Side-chain swaps in an antibody Fv against a ferredoxin oxidoreductase delta subunit

An arginine, carried on a short helix amid cysteine-rich loops, is the most distinctive residue of this site. The target is the delta subunit of pyruvate:ferredoxin oxidoreductase and related 2-oxoacid:ferredoxin oxidoreductases from Burkholderiales, possibly a single domain of it. All structures and binding effects described here are model predictions, not experimental findings.

Target: MTAPRKALPVIDPQRCTGCGWCVGVCPPHVLSLQVKAGARFGPKRSVLHDAPGCTGCALCAVRCPFDAIRMVRTAT

Starting Fv: VH: EVQLVESGGGLVQPGGSLRLSCAASGFTLSNLYIHWVRQSPGKGLEWVARIFPKYSNARYADSVKGRFTISADTSKNTAYLQMNSLRAEDTAIYYCSREDFSYGASSFYWGQGTLVTVSS VL: DIQMTQSPILLSASVGDRVTITCRASQDIYDYLAWYQQRTNGSPRLLIYSADTLQSGVPSRFSGSRSGTDFTLTISSLQPEDEADYYCQQLSTRSDTFGAGTKVEIK

A model of the two together, with the target as the first chain:
């Protein structure tokens, strides 16, 4: 039996409004607000910028007011 | 200074309804969670509901789902708890509180509470 | 559903005593636990957040700790004004949950 892999937050860009609540509540600070990859301007969205630092605690998903975050276990 | 003031408590018969208000001052009731928490002698503190007023996102304790509705009017800087089909076990002091992510999603600011008594 | 088992329910101690209150979670809640004080006729007051971080303006005789799913509030030297009810609250799920409370009395 393998140890359970930690779940990582996956942000739905259509639901996320860039409100920043998940960034503020994340204890290891592994989320940030960023423009879409490859864009110079535009709305910011929550991005997991430090996946190794994530503890899998799910507080970001639990507290997201838009239900924009799902916790997904990574594949091997 | 931040203040939360609850009102609308009172005596009501089982099956009745009440609407509680939580008037906020010193901050804008919008981009943050507001909670209702109740306290009774038999159960101590019990979380009831929360809302994110800017987007009207709400969550409820199982004990009140389908009977209670949390809402907010950002133009009046006020949150509400509509309580329907009241039962004796809903008798409690009802507090509103402000969640602060700077405090690990805990509540630093609390109102003074409003008493709801459900009795024949 | 997370169960928060708080003990003891009643604690009677003398001024100057070291007082320990425990909350045990039925599952991992990481550090997402707060401690509140409530004096007679008062509203809850935040003492400790994130399991062990002392809230500004709270006396340094209060401290919090975590060992796995066991959380402890300690008052290193009990003062008369510490006579109150104390509650833990878990904050890791969609339904917040409080412990049943501990009444601290001065002998």
């Amino acid at each position: 039996m393998t140890a359970p892999r930690k779940a990582l937050p996956v942000i739905d860009p259509q639901r996320c409004t860039g409100c920043g609540w998940c960034v503020g509540v994340c204890p290891p600070h592994v989320l940030s607000l960023q423009v879409k990859a490859g864009a110079r301007f535009g709305p910011k969205r929550s991005v997991l910028h430090d996946a190794p630092g994530c503890t899998g605690c799910a507080l970001c998903a639990v507290r997201c007011p838009f239900d924009a975050i799902r916790m997904v276990r990574t594949a091997t | 200074e931040v203040q939360l003031v609850e009102s609308g408590g009172g005596l009501v018969q089982p099956g009745g309804s009440l609407r509680l208000s939580c008037a906020a001052s010193g901050f804008t009731l919008s981009n943050l969670y507001i909670h209702w928490v109740r306290q009774s002698p038999g159960k101590g503190l019990e979380w009831v509901a929360r809302i994110f007023p800017k987007y009207s996102n709400a969550r409820y304790a199982d004990s009140v789902k389908g009977r209670f509705t949390i809402s907010a009017d950002t133009s009046k800087n006020t949150a509400y708890l509509q309580m329907n089909s009241l039962r004796a076990e809903d008798t409690a002091i009802y507090y509103c509180s402000r969640e602060d992510f700077s405090y690990g999603a805990s509540s630093f600011y609390w109102g003074q509470g409003t008493l709801v008594t459900v009795s024949s | 559903d997370i169960q928060m088992t708080q003990s003891p329910i009643l604690l009677s101690a003398s001024v100057g005593d070291r007082v320990t209150i425990t909350c045990r979670a039925s599952q991992d809640i990481y550090d997402y636990l707060a401690w509140y004080q409530q004096r007679t006729n008062g509203s809850p007051r935040l003492l400790i957040y994130s399991a062990d971080t002392l809230q500004s303006g709270v006396p340094s005789r209060f401290s919090g700790s975590r060992s796995g799913t066991d959380f402890t509030l300690t008052i290193s030297s009990l003062q008369p004004e510490d006579e109150a009810d104390y509650y833990c609250q878990q904050l890791s799920t969609r339904s917040d949950t409080f412990g049943a409370g501990t009444k601290v009395e001065i002998k």

Binder residues are marked HC (heavy chain) or LC (light chain) and numbered sequentially along each chain. Unmarked residues belong to the target. At the start, the arginine, Arg63, forms salt bridges with HC Glu99 and LC Asp96, while nearby Trp21 lies against HC Leu32, HC Tyr33, HC Phe52, HC Glu99 and HC Phe101. Each candidate is built on and compared with the reference, the best design so far.

LC S92Y is expected to lower affinity for the target. The serine in CDR-L3 only grazes Val62, and with tyrosine there the complex cannot be modelled reliably. The ring may be too large for the space, but no contacts are available to confirm this.

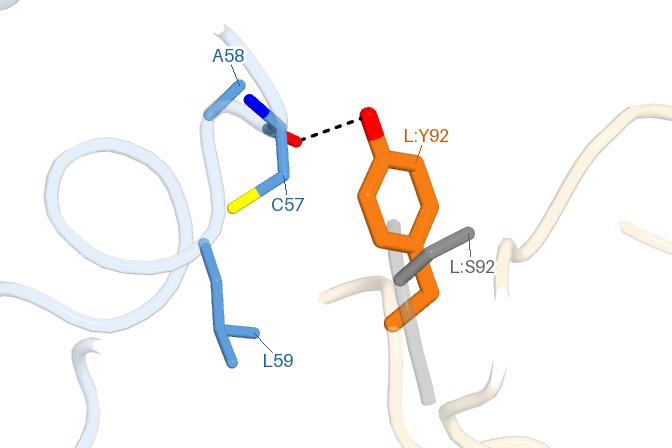
LC S92Y near target Cys57, Ala58 and Leu59, with the old side chain in gray, the new one in orange and target residues in blue. In every panel, a dashed line is a polar contact in that particular model; the text counts only contacts that most of the models share.

With HC N57Y, predicted binding goes down. The asparagine in CDR-H2 hydrogen-bonds to the backbone of Pro65, whereas the tyrosine candidate has no dependable binding pose. A compact amide plausibly fits against this loop where a long aromatic side chain does not.

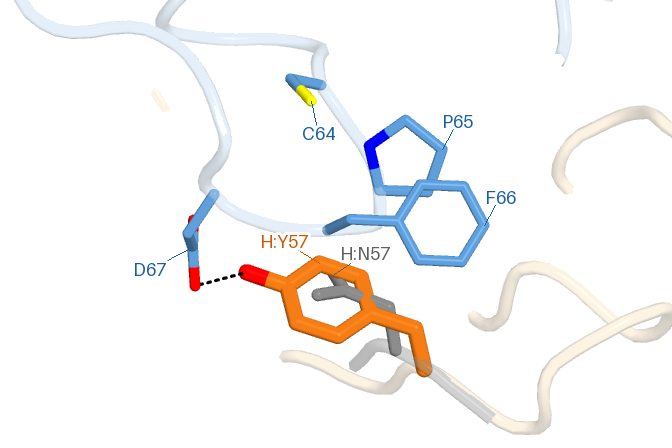
HC N57Y with target Cys64, Pro65, Phe66 and Asp67.

Modelled binding, given HC Y55M, stays about level. Methionine rests against Phe66 as the tyrosine does, and HC Phe52 now reaches Phe66 too. This contact seems to need nonpolar surface more than a ring. The reference keeps its tyrosine.

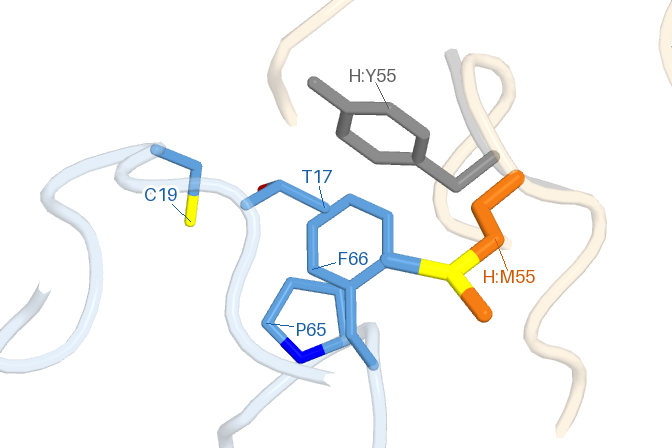
HC Y55M with target Thr17, Cys19, Pro65 and Phe66.

In the candidate combining HC F52L, HC F101L and LC Y32A, predicted recognition of the target is far better. HC Leu52 preserves the contacts with Trp21 and Pro65. HC Leu101 gives up the phenylalanine's hold on Trp21, Gly24 and Val25 and only skims Val25. LC Ala32 brushes Cys57 and Val62, where the tyrosine lay against Cys57 and Leu59.

Elsewhere, HC Asn31 replaces HC Leu32 against Trp21, HC Tyr55 reaches Pro65, and LC Asp28 gains a salt bridge with Arg73 as LC Arg94 loses its bridge with Asp67. Removing bulky rings may let the Fv seat differently, though no single swap can be credited. This candidate becomes the reference.

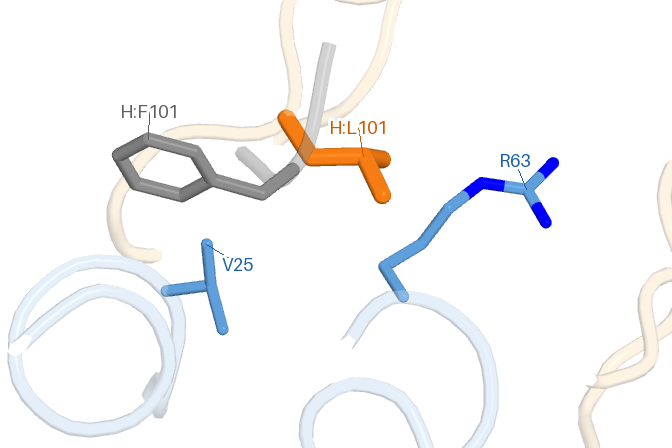
HC F101L with target Val25 and Arg63, the old binder overlaid on the new pose.

HC Y103F together with LC A32P is expected to leave affinity about the same. HC Phe103 settles against His29, where the tyrosine only skirts Val25 and Pro27, and LC Pro32 meets Ala58 and Val62 more fully than alanine touches the target. LC Tyr30 loses Ala58, however, which may offset these gains. Neither swap is kept.

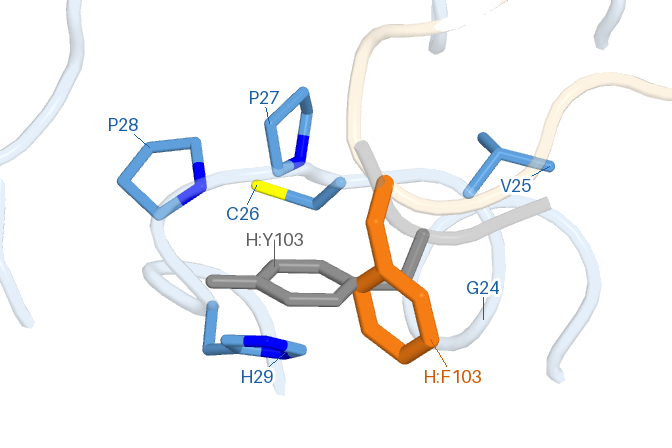
HC Y103F with target Gly24 through His29.

If HC L101M and LC T93S are made, computed binding stays put. Methionine, like leucine, remains at the fringe of Val25. LC Ser93 lacks the threonine's methyl group and trades close contact with Val62 for glancing contact with Ala61, Val62 and Asp67, apparently at little cost. The reference stands.

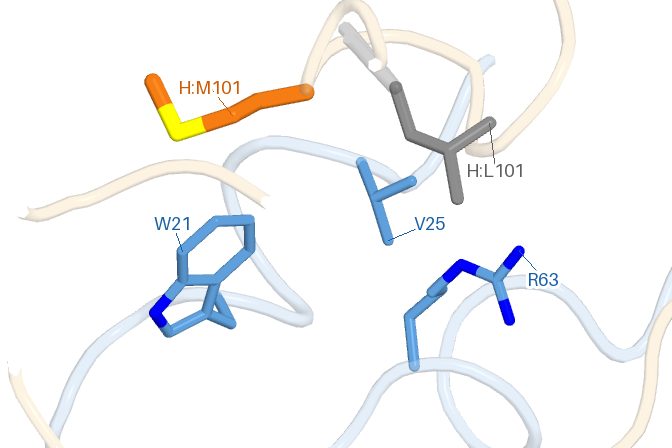
HC L101M with target Trp21, Val25 and Arg63.

Predicted binding, given HC N31R, HC L101R and LC D31Y, holds roughly steady. HC Arg101 extends to Trp21 and Gly24, but HC Arg31 touches Trp21 less than asparagine does. LC Tyr31 loses the aspartate's faint contact with the Thr55–Cys57 stretch, and LC Tyr30 leaves Ala58 and Met71 for Gly56. Gains and losses may cancel, and the swaps are dropped.

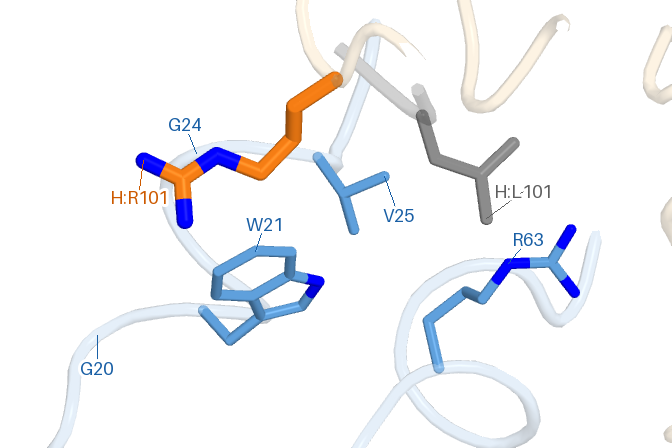
HC L101R with target Gly20, Trp21, Gly24, Val25 and Arg63.

In the HC Y103I candidate, modelled recognition is essentially intact. The tyrosine's light contact with Val25 and Pro27 disappears, and isoleucine finds no lasting partner. This part of CDR-H3 seems to contribute little, and the tyrosine stays.

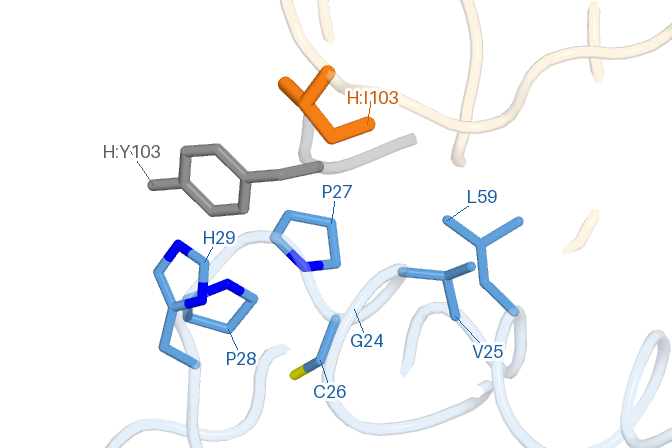
HC Y103I with target Gly24 through His29, and Leu59.

HC R50L with LC T93S is expected to weaken binding. HC Arg50 lies against Arg63 despite their like charges. Leucine removes that repulsion but hardly reaches Arg63, while LC Ser93 again loosens the contact with Val62. Because LC T93S was tolerated in an earlier pair, suspicion falls on the loss of the arginine, although that swap is not isolated.

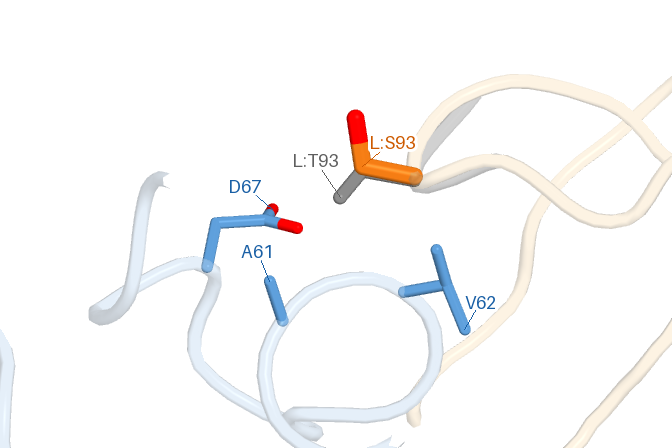
LC T93S with target Ala61, Val62 and Asp67.

With HC N31I and HC R59Y, predicted binding falls. HC Ile31 exchanges the asparagine's packing against Trp21 for a hydrogen bond from its own backbone. HC Tyr59 cannot form the arginine's salt bridge with Asp67 and only brushes that residue and Cys64. LC Arg94 regains its bridge to Asp67, but LC Tyr30 loses a hydrogen bond to the Met71 backbone. The missing charge is a plausible cause, though the swaps cannot be separated.

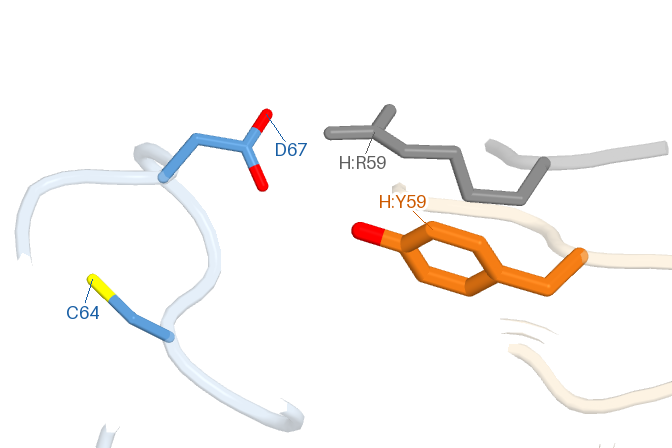
HC R59Y with target Cys64 and Asp67.

Computed binding, given HC G104I, stays about level. Glycine sits at the edge of Val25 and Pro27, and isoleucine makes no persistent contact, so the added nonpolar surface appears to go unused. The swap is not kept.

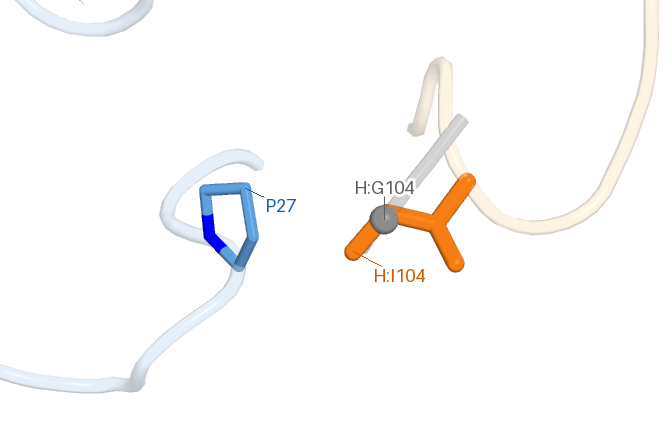
HC G104I with target Pro27.

In the LC S50Q candidate, predicted recognition is little changed. Serine grazes Leu59, and the longer glutamine adds only a light touch on Cys57. A hydrogen bond also appears between the LC Ser92 backbone and Arg63, without evident benefit. The reference is unchanged.

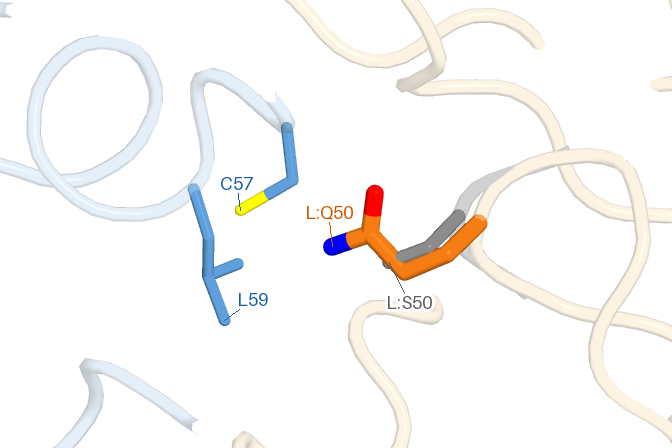
LC S50Q with target Cys57 and Leu59.

HC R50M with LC S92T is expected to reduce affinity. Methionine stays against Arg63 without the like charge, while LC Thr92 keeps the serine's slight contact with Val62 but loses that with Arg63. The hydrogen bond from LC Tyr30 to Met71 also goes. Both candidates lacking HC Arg50 fare worse, which suggests that nonpolar contact alone does not replace it, but each includes a second swap.

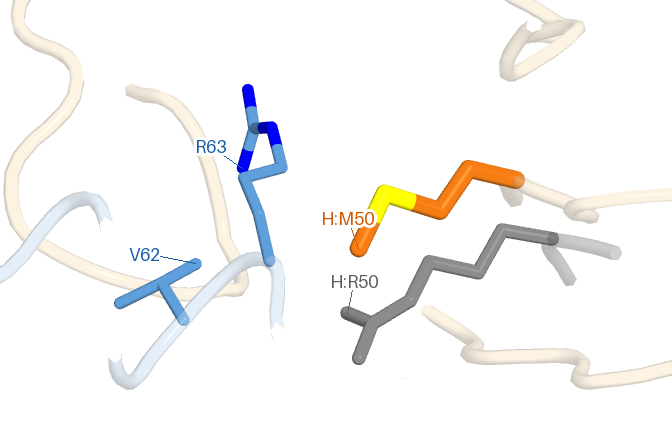
HC R50M with target Val62 and Arg63.

If LC A32L is made, predicted binding goes up. Alanine only skims Cys57 and Val62, whereas leucine nestles against Ala58, Leu59 and Val62. The LC Ser92 backbone gains a hydrogen bond to Arg63, while LC Tyr30 loses its bond to Met71 and LC Thr93 eases off Val62. Leucine probably fills this nonpolar patch better than alanine or proline, without the bulk of the original tyrosine. This candidate becomes the reference.

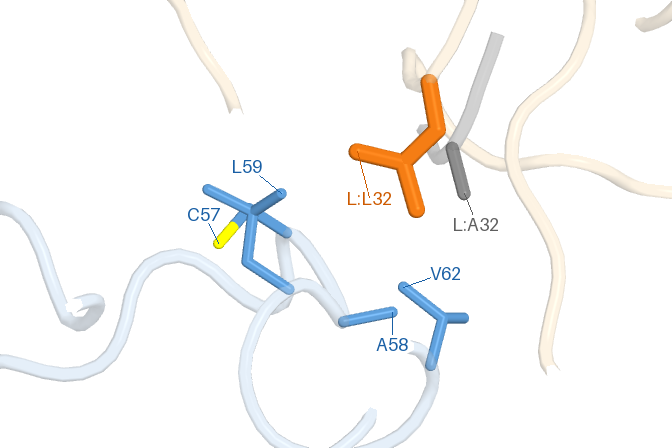
LC A32L with target Cys57, Ala58, Leu59 and Val62.

Modelled binding, given HC Y33F and LC T93N, remains about the same. HC Phe33 retains the ring contacts with Trp21 and Arg63 but lacks the hydroxyl that bonds to the Arg63 backbone. LC Asn93 sits closer against Val62 than the threonine does. Either the hydrogen bond matters little or the asparagine compensates. Neither swap is kept.

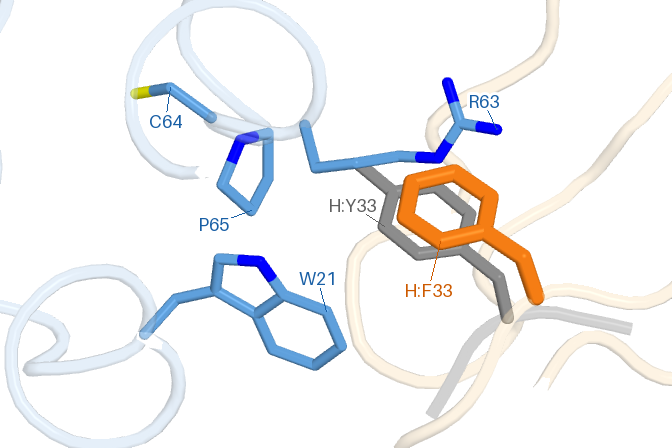
HC Y33F with target Trp21, Arg63, Cys64 and Pro65.

In the candidate with HC L32Y and LC L91F, predicted recognition is better. HC Tyr32 just reaches Trp21, where leucine has no stable contact. LC Phe91 only grazes Val62 and Arg63, whereas leucine lies directly against Arg63. These slight contacts do not explain the gain, and neither swap is tested alone. Both are kept.

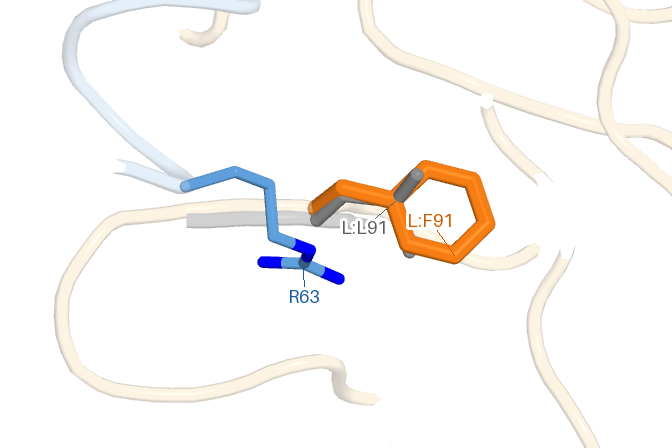
LC L91F with target Arg63.

This candidate is the best overall. It differs from the start by HC L32Y, HC F52L, HC F101L, LC Y32L and LC L91F and is predicted to bind far better, although its modelled interface is only moderately certain.

Final Fv: VH: EVQLVESGGGLVQPGGSLRLSCAASGFTLSNYYIHWVRQSPGKGLEWVARILPKYSNARYADSVKGRFTISADTSKNTAYLQMNSLRAEDTAIYYCSREDLSYGASSFYWGQGTLVTVSS VL: DIQMTQSPILLSASVGDRVTITCRASQDIYDLLAWYQQRTNGSPRLLIYSADTLQSGVPSRFSGSRSGTDFTLTISSLQPEDEADYYCQQFSTRSDTFGAGTKVEIK

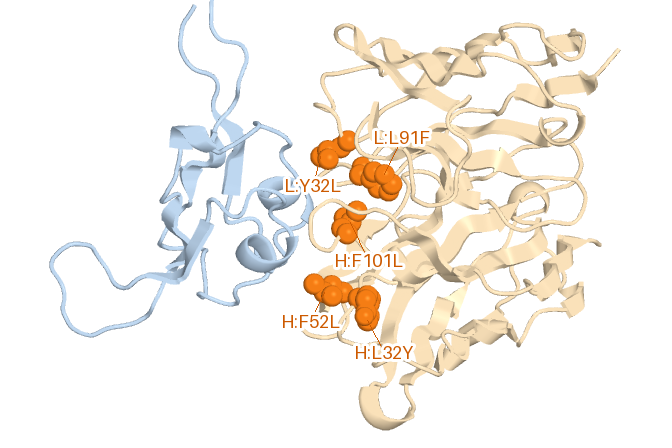
The final complex, with the target in pale blue, the binder in pale orange and side chains that differ from the start as orange spheres.

The predictions favor a binder that surrounds Arg63 with the acidic HC Glu99 and LC Asp96, an aromatic ring at HC 33 and, despite its charge, HC Arg50. The acids are never varied, so their role is inferred from contacts. The nonpolar patches suit medium aliphatic side chains: leucine at LC 32 against Ala58, Leu59 and Val62, the only gain traced to a single swap, and possibly leucine at HC 52 against Trp21 and Pro65. The loop from Pro65 to Asp67 is best served by a compact hydrogen-bonding residue at HC 57, nonpolar surface at HC 55 and probably a positive charge at HC 59. LC Asp28 pairs with Arg73, and LC Tyr30 covers Ala58 and Met71.

The predictions argue against tyrosine at LC 92 or HC 57 and, less firmly, against removing the arginines at HC 50 and HC 59. The substitutions tried at HC 103, HC 104 and LC 50 offer no predicted gain.